The target was a tetratricopeptide repeat-containing protein from Bilateria.

Target sequence, possibly a single domain: MEGKELKATLKLARDAIRAKEYKETLKHCKSILKHDKSNYNALVFVGVAAEGLEQPEQAIAAYRKATDIAPEQGLAWQGLCSFYEKADKEAYKADLAMVYEKLMHLCSE

Starting nanobody, numbered sequentially along the chain: QVQLQESGGGLVQAGGSLRLSCAASGNISSIDRMGWYRQAPGKEREFVAAISRRGITAYADSVKGRFTISRDNAKNTVYLQMNSLKPEDTAVYYCASIASGYWGQGTQVTVSS

Folding the sequences together gives this model.
Amino acid sequence: MEGKELKATLKLARDAIRAKEYKETLKHCKSILKHDKSNYNALVFVGVAAEGLEQPEQAIAAYRKATDIAPEQGLAWQGLCSFYEKADKEAYKADLAMVYEKLMHLCSE
Amino acid sequence: QVQLQESGGGLVQAGGSLRLSCAASGNISSIDRMGWYRQAPGKEREFVAAISRRGITAYADSVKGRFTISRDNAKNTVYLQMNSLKPEDTAVYYCASIASGYWGQGTQVTVSS
């Protein structure tokens, strides 16, 4: 899956997110990730959809994988940031502190 | 465009306290998360504390329990209360608007042993 087909499938996933059709979002993302397991945008969309389906472990895993693949890109870090702030749990405070550090490094570079 | 101005730095003995302030001005409607970072000579800038618009806080392990971040949204000001100060806390402290990339000029904190 490349070029126009990849763009179209990413657009379908994004449109499904906007419509809050999170299971449909995951279907499109699975199609992309079968051909490119390291597609950054697809992983970010998995994180968003998993949050919408109240699957916090899957959301964190997807965002973290995205940050491993492209640590210089901000969307996955912002997703983790919003997730940890919303959860507001003591268990996540160390992770949230690390995310704040990363977000400022990205703005400073 | 946002301007950040720190104040409250100075020289203090170990065990003492200081309170830093950071006043924001300009296009302040875009400010959400505010934080404090510090940089000691010869070291990389490190995270100290942050607070979101809704009051969610996070701290570096090295300052947890000794430092408290707070904000007054009506005054567009963020504070860092620093208690039980140690010589290792000596650094220039920077106020920052996190994710939007605005930094203050910094204020020196020096803790003598």

All structures and binding effects below were computed rather than measured, and these predictions may be mistaken.

The R33Q/I56R mutant showed much poorer predicted binding than the starting design, which remained the reference. In CDR1, R33 had lain against target C81, E85 and Y100 and formed a salt bridge with E85; in CDR2, I56 had rested on target E85 and D88. The mutant could not be placed reliably on the target. Neutral glutamine cannot form the salt bridge, a plausible cause, although the swaps were not separated.

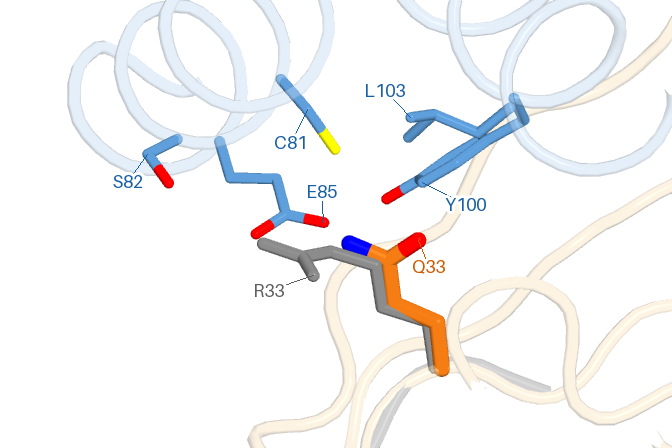
R33Q near target C81, S82, E85 and Y100, with the mutant superposed on the earlier pose (old side chain gray, new orange, target residues blue). Dashes in these pictures mark polar contacts in a single prediction; the discussion ignores those that don't recur across predictions.

A50G/A99T was flagged for a predicted affinity gain and became the reference. Removing the methyl group at CDR2 position 50 reduced contact with target Y100 to a graze. In CDR3, A99 had brushed target M104 and C107, whereas T99 brushed only C107. Binder S52 gained contact with target E85, perhaps through a small repositioning, but neither swap could be credited individually.

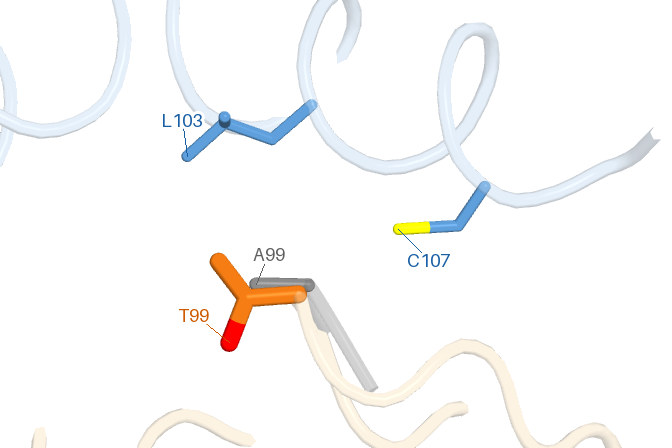
A99T beside target L103 and C107.

Introduced into the reference, S52T/Y59F produced essentially no change in predicted binding and was not retained. Both CDR2 swaps were conservative: T52 met target E85 as serine had, and F59, like tyrosine, only skimmed target A97. Elsewhere, a new backbone hydrogen bond from binder F47 to target E101 may have been offset as binder R33 lost its hydrogen bond to target S82 and binder D32 approached the like-charged target E85.

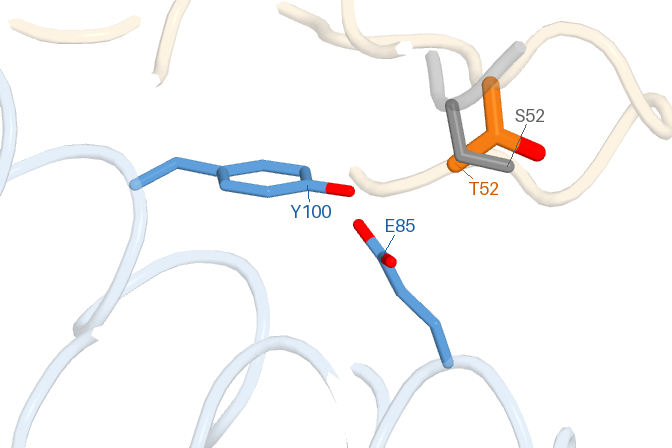
S52T with target E85 and Y100.

The A96G mutant showed better predicted binding and became the reference. A96, at the base of CDR3, had touched target M104, whereas glycine made no persistent contact. Framework F47 now reached M104, while framework Y37 lost its hydrogen bond to the backbone of target Y100. Removing the methyl group may have let the methionine settle closer to the framework, although the contacts alone did not establish why this helped.

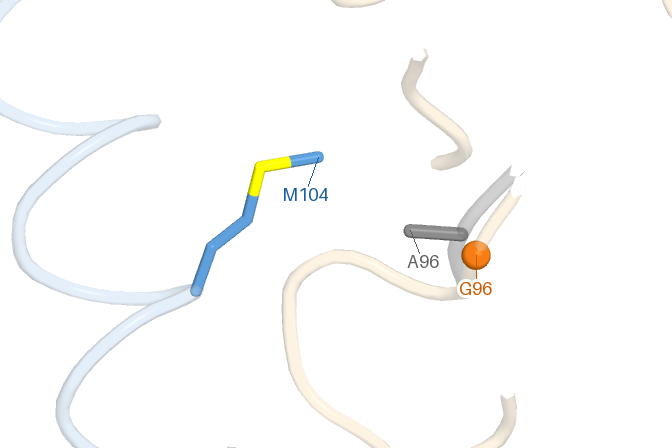
A96G next to target M104.

A58N/T99A was flagged for a large predicted affinity loss and was discarded. In CDR2, A58 had sat against target L96, A97 and Y100, and in the current reference T99 had leaned on target L103. No dependable binding geometry emerged for the mutant. The swaps brought a polar amide to a largely nonpolar patch and shortened a CDR3 side chain, but this pair could not show which mattered.

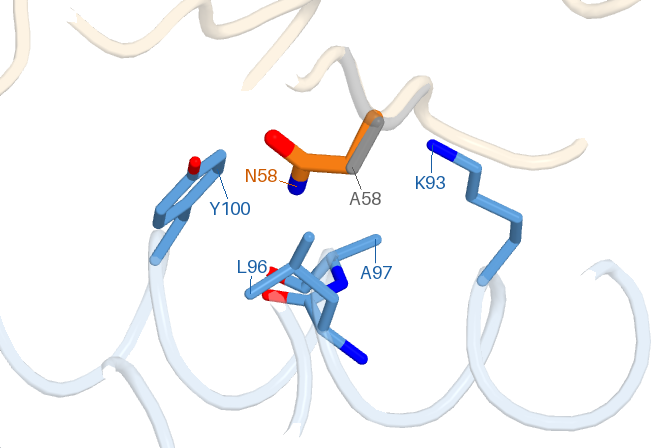
A58N near target K93, L96, A97 and Y100, superposed on the earlier pose.

Introduced into the reference, A58Y/I98P produced a large loss in predicted binding and was rejected. In CDR3, I98 had contacted target Y100, L103 and M104, with a main-chain hydrogen bond to M104. The mutant's placement was too uncertain to assign contacts. Proline lacks a backbone NH and restricts loop shape, while tyrosine might have crowded the target L96/A97/Y100 patch occupied by A58; either could have been responsible.

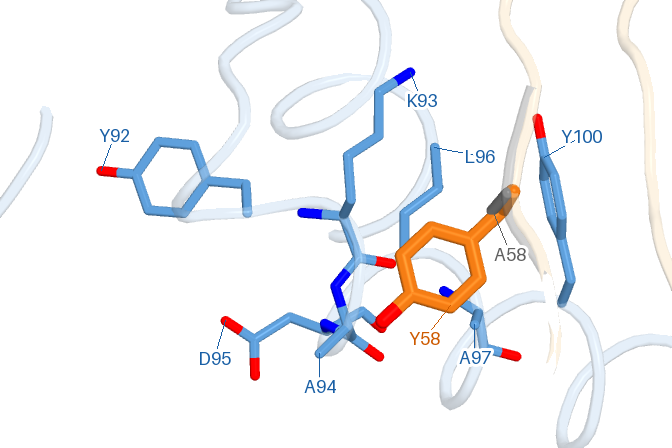
A58Y among target K93, L96, A97 and Y100, superposed on the earlier pose.

The S52R mutant showed poorer predicted binding and was not kept. Serine had only grazed target E85 and Y100 in this reference, whereas arginine lay along E85 and formed a salt bridge with it. Binder F47 also gained a backbone hydrogen bond to target E101, but binder I56 lost contact with target D88. Since binder R33 already paired with E85, a second arginine may have added more crowding than attraction.

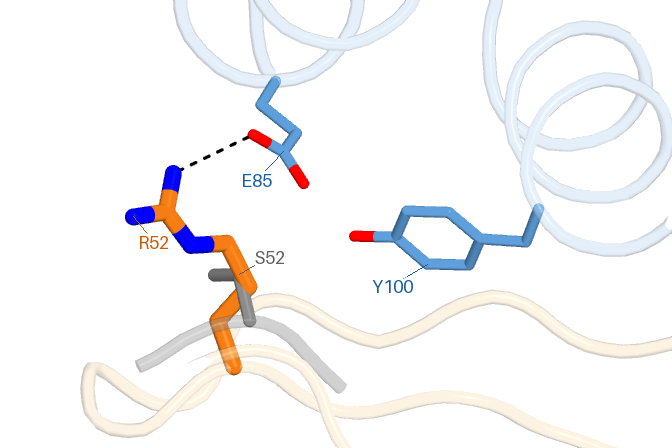
S52R with target E85 and Y100.

I51L/I56Y was flagged for a predicted affinity loss, and the reference stood. In CDR2, L51 made the same marginal contact with target Y100 as isoleucine, and Y56 retained the contacts with target E85 and D88. These unchanged contacts did not explain the loss. The larger ring at 56 or the altered branching at 51 might have disturbed the loop.

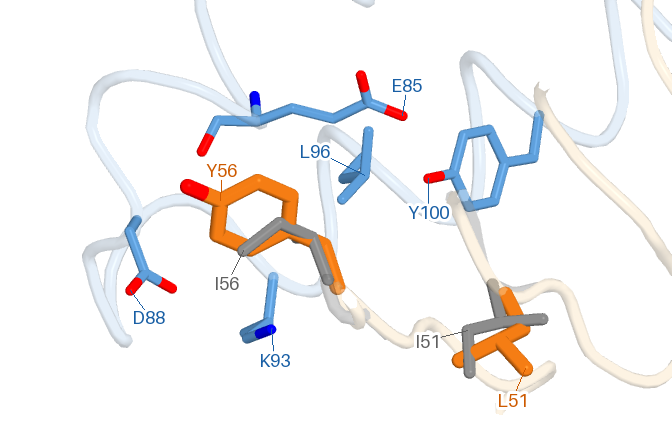
I51L and I56Y near target E85, D88, L96 and Y100.

Introduced into the reference, G50V/A58G produced little net change in predicted binding and was not adopted. V50 pressed against target Y100, which glycine had hardly reached, while G58 gave up target L96 and A97 and only brushed Y100. Framework R45 gained contact and a hydrogen bond with target S108, but binder F47 and T99 lost target A97 and L103, respectively. Bulk added at one position may have compensated for bulk removed at the other.

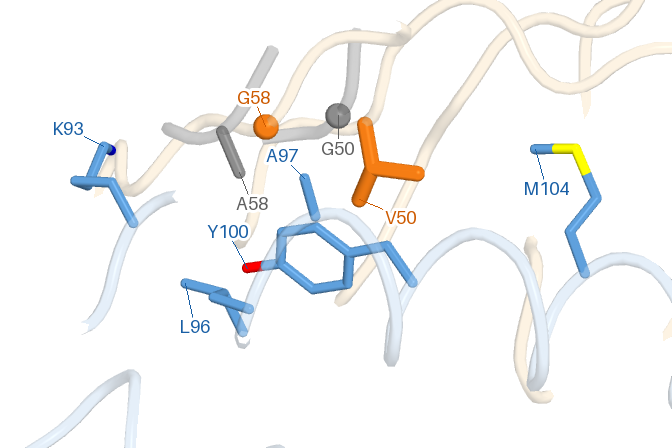
G50V and A58G around target L96, A97 and Y100.

The R53W/T99A mutant showed roughly unchanged predicted binding and was not carried forward. Neither arginine nor tryptophan at CDR2 position 53 engaged the target consistently. A99 lost the threonine's contact with target L103 and only skimmed target Q78 and C107. That contact therefore appeared dispensable, which cast doubt on A99T as the source of the earlier gain.

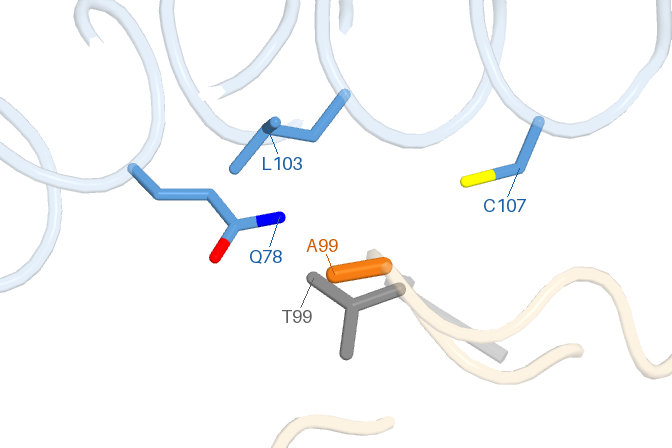
T99A with target Q78, L103 and C107.

A58N alone was flagged as approximately neutral for predicted affinity, leaving the reference in place. Asparagine kept the alanine's contacts with target L96, A97 and Y100. Binder S52 gained a backbone hydrogen bond to Y100, and binder T99 lost target L103. The site thus seemed to tolerate a small amide. Since T99A had also been tolerated alongside R53W, the poor A58N/T99A result reflected either the combination or uncertainty in the prediction.

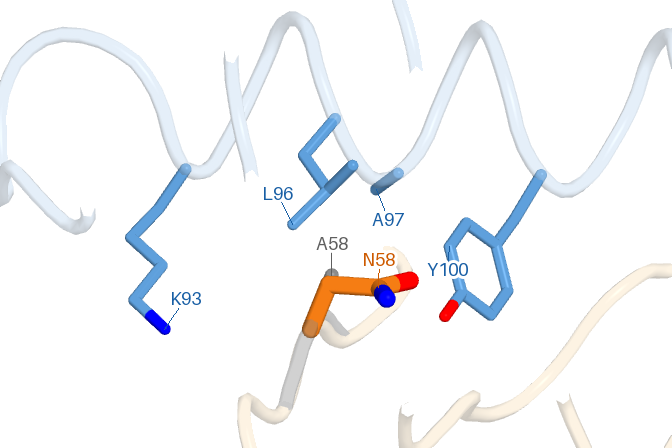
A58N against target K93, L96, A97 and Y100.

Introduced into the reference, R33L/I56Y produced a large loss in predicted binding and was discarded. R33 had contacted target C81 and paired with target E85, while I56 had bordered E85 and D88. The mutant had no well-defined position on the target. I56Y had previously accompanied a smaller loss with its contacts intact, so removal of the salt bridge probably contributed to the more severe result.

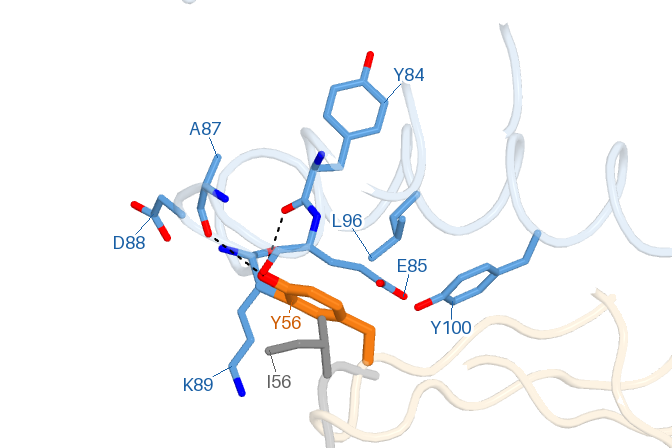
I56Y near target Y84, E85, D88 and L96, superposed on the earlier pose.

The G35M/Y59A mutant showed about the same predicted binding and was not retained. At the end of CDR1, methionine reached target Y100 and M104, where glycine had only grazed M104. A59 stayed marginal to target A97. However, binder R33, I98 and T99 lost packing against target E85, Y100 and L103, respectively, and binder D32 approached E85. The long side chain may have displaced as much packing as it supplied.

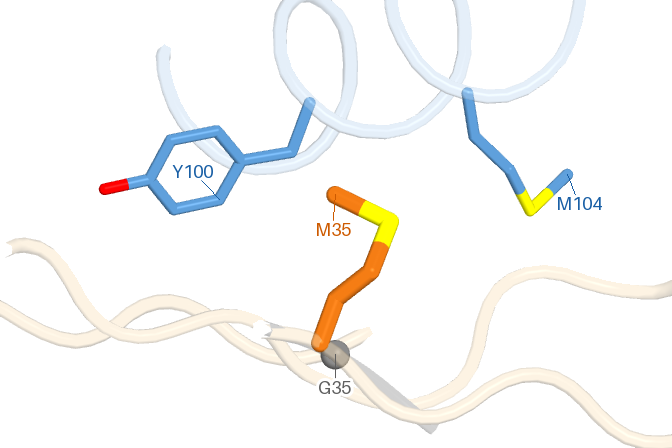
G35M beside target Y100 and M104.

G35I/I56V was flagged for a predicted affinity gain and became the reference. I35 contacted target Y100 and M104, and the smaller V56 preserved the contacts with target E85 and D88. Only the contact between binder T99 and target L103 was lost. Compact, branched isoleucine may have filled the space without the disruption seen in the methionine mutant, although a contribution from I56V could not be excluded.

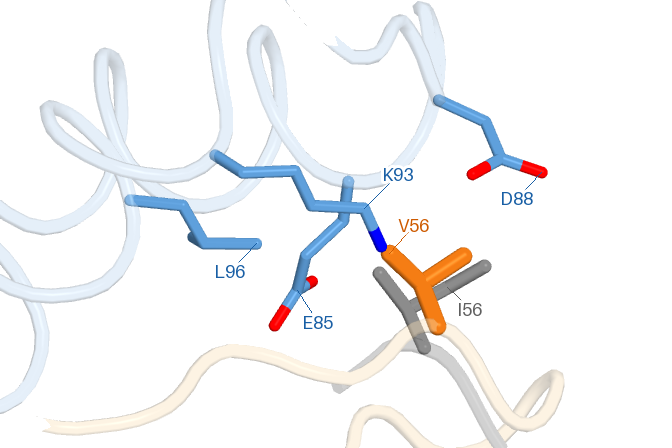
I56V with target E85, D88, K93 and L96.

Introduced into the reference, R33L/I51N produced a loss in predicted binding and was rejected. Leucine kept contact with target Y100 but lost target C81, the hydrogen bond to S82 and the salt bridge to E85. N51 no longer brushed Y100. Binder I35 and I98 also lost Y100, and I98 exchanged target M104 for C107. The polar interactions of R33 may have held the hydrophobic core in register, though asparagine could also have unsettled CDR2.

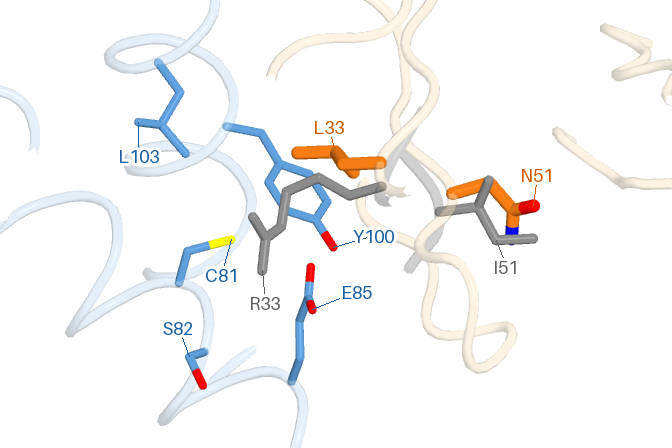
R33L and I51N near target C81, S82, E85 and Y100.

The V56E/A58L mutant showed poorer predicted binding and was not kept. Valine had rested on target E85 and D88; glutamate contacted target K93 but brought its negative charge close to D88. L58 retained target L96, A97 and Y100, while binder F47 lost A97. Charge repulsion was a likely contributor, and crowding by leucine a possible one.

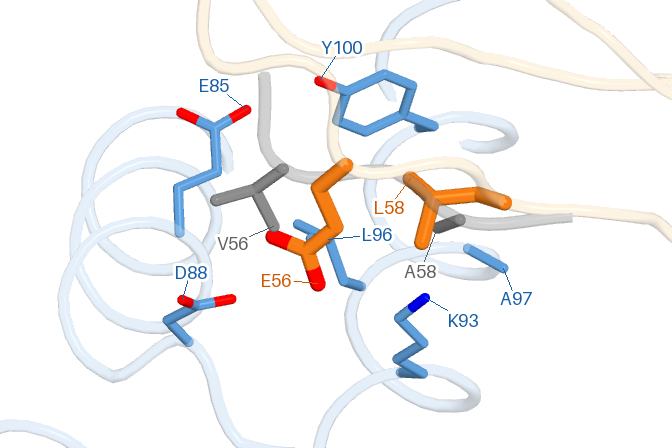
V56E and A58L among target D88, K93, L96, A97 and Y100.

R54K/I98E was flagged for a predicted affinity loss, and the reference was unchanged. CDR2 position 54 made no lasting target contact with either side chain. E98 kept only target L103, giving up the isoleucine's contacts with Y100 and M104. Binder I35 also lost Y100, and framework W103 lost M104. A carboxylate probably suited this hydrophobic surface poorly, making I98E the likelier cause.

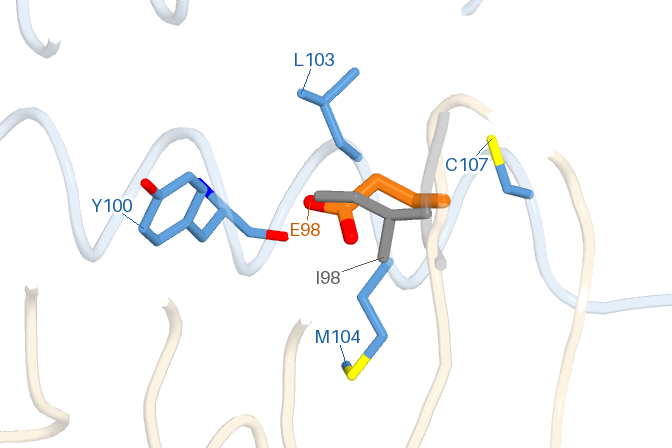
I98E with target Y100, L103, M104 and C107.

Introduced into the reference, G50W produced a large loss in predicted binding and was discarded. Glycine had lain just within reach of target Y100, and no credible complex was obtained with tryptophan. Alanine and valine had both been accommodated here in earlier backgrounds, so the indole ring probably exceeded the space available beside Y100.

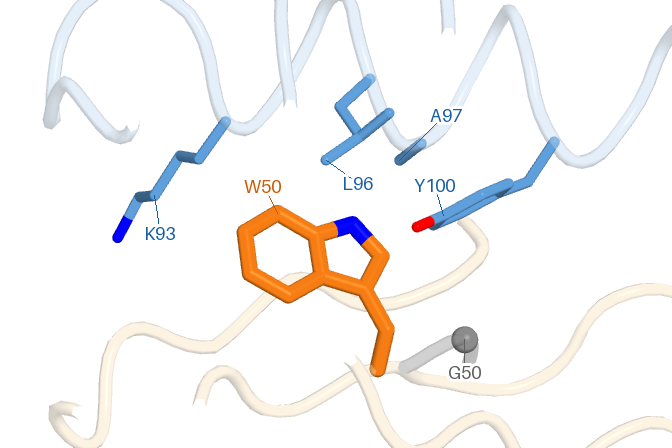
G50W near target L96, A97 and Y100, superposed on the earlier pose.

The R33F/R54H mutant showed much poorer predicted binding and was rejected. Phenylalanine preserved contact with target C81 and Y100 but could supply neither the hydrogen bond to target S82 nor the salt bridge to E85. H54, like arginine, made no stable target contact. The loss thus pointed to position 33, where nonpolar packing apparently could not replace the charged group.

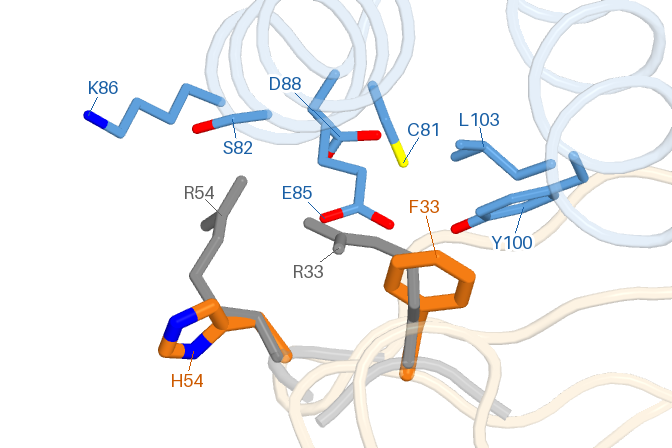
R33F and R54H near target C81, S82, E85 and Y100.

The best design was the G35I/I56V mutant, which also carried A50G, A96G and A99T. Its predicted binding was far better than that of the starting nanobody, and its interface was modelled with confidence.

Final sequence: QVQLQESGGGLVQAGGSLRLSCAASGNISSIDRMIWYRQAPGKEREFVAGISRRGVTAYADSVKGRFTISRDNAKNTVYLQMNSLKPEDTAVYYCGSITSGYWGQGTQVTVSS

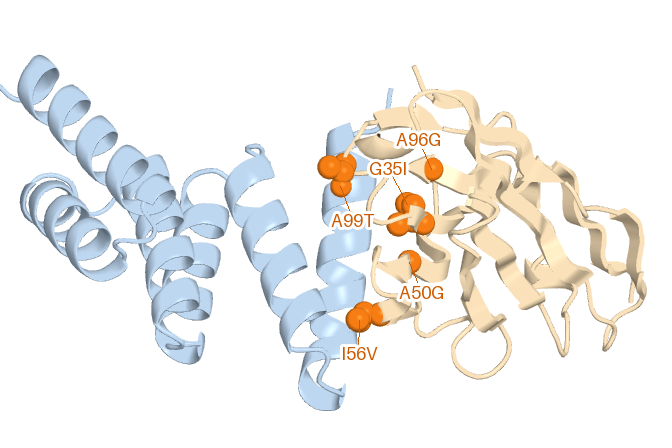
The final complex, with the target pale blue, the binder pale orange and side chains differing from the start as orange spheres.

Overall, the predictions favored close hydrophobic coverage of the target helix bearing A97, Y100, L103 and M104, supplied by binder I35, F47 and I98 together with Y37 and W103. They also favored arginine at binder position 33, pairing with target E85 and hydrogen bonding to S82. Every mutant lacking it fared worse, although each carried a second swap. Around this core, small side chains were preferred: glycine at binder 96, glycine or another small residue at 50, serine or threonine at 52, and alanine or asparagine at 58. A compact aliphatic residue suited binder 56, next to the backbone hydrogen bond from binder T57 to target K93, while positions 53, 54 and 59 contributed little direct contact.

The predictions disfavored tryptophan at binder 50 and arginine at 52, despite the latter's added salt bridge. On the weaker evidence of paired swaps, they also argued against glutamate or tyrosine at 56, tyrosine at 58, and proline or glutamate at 98.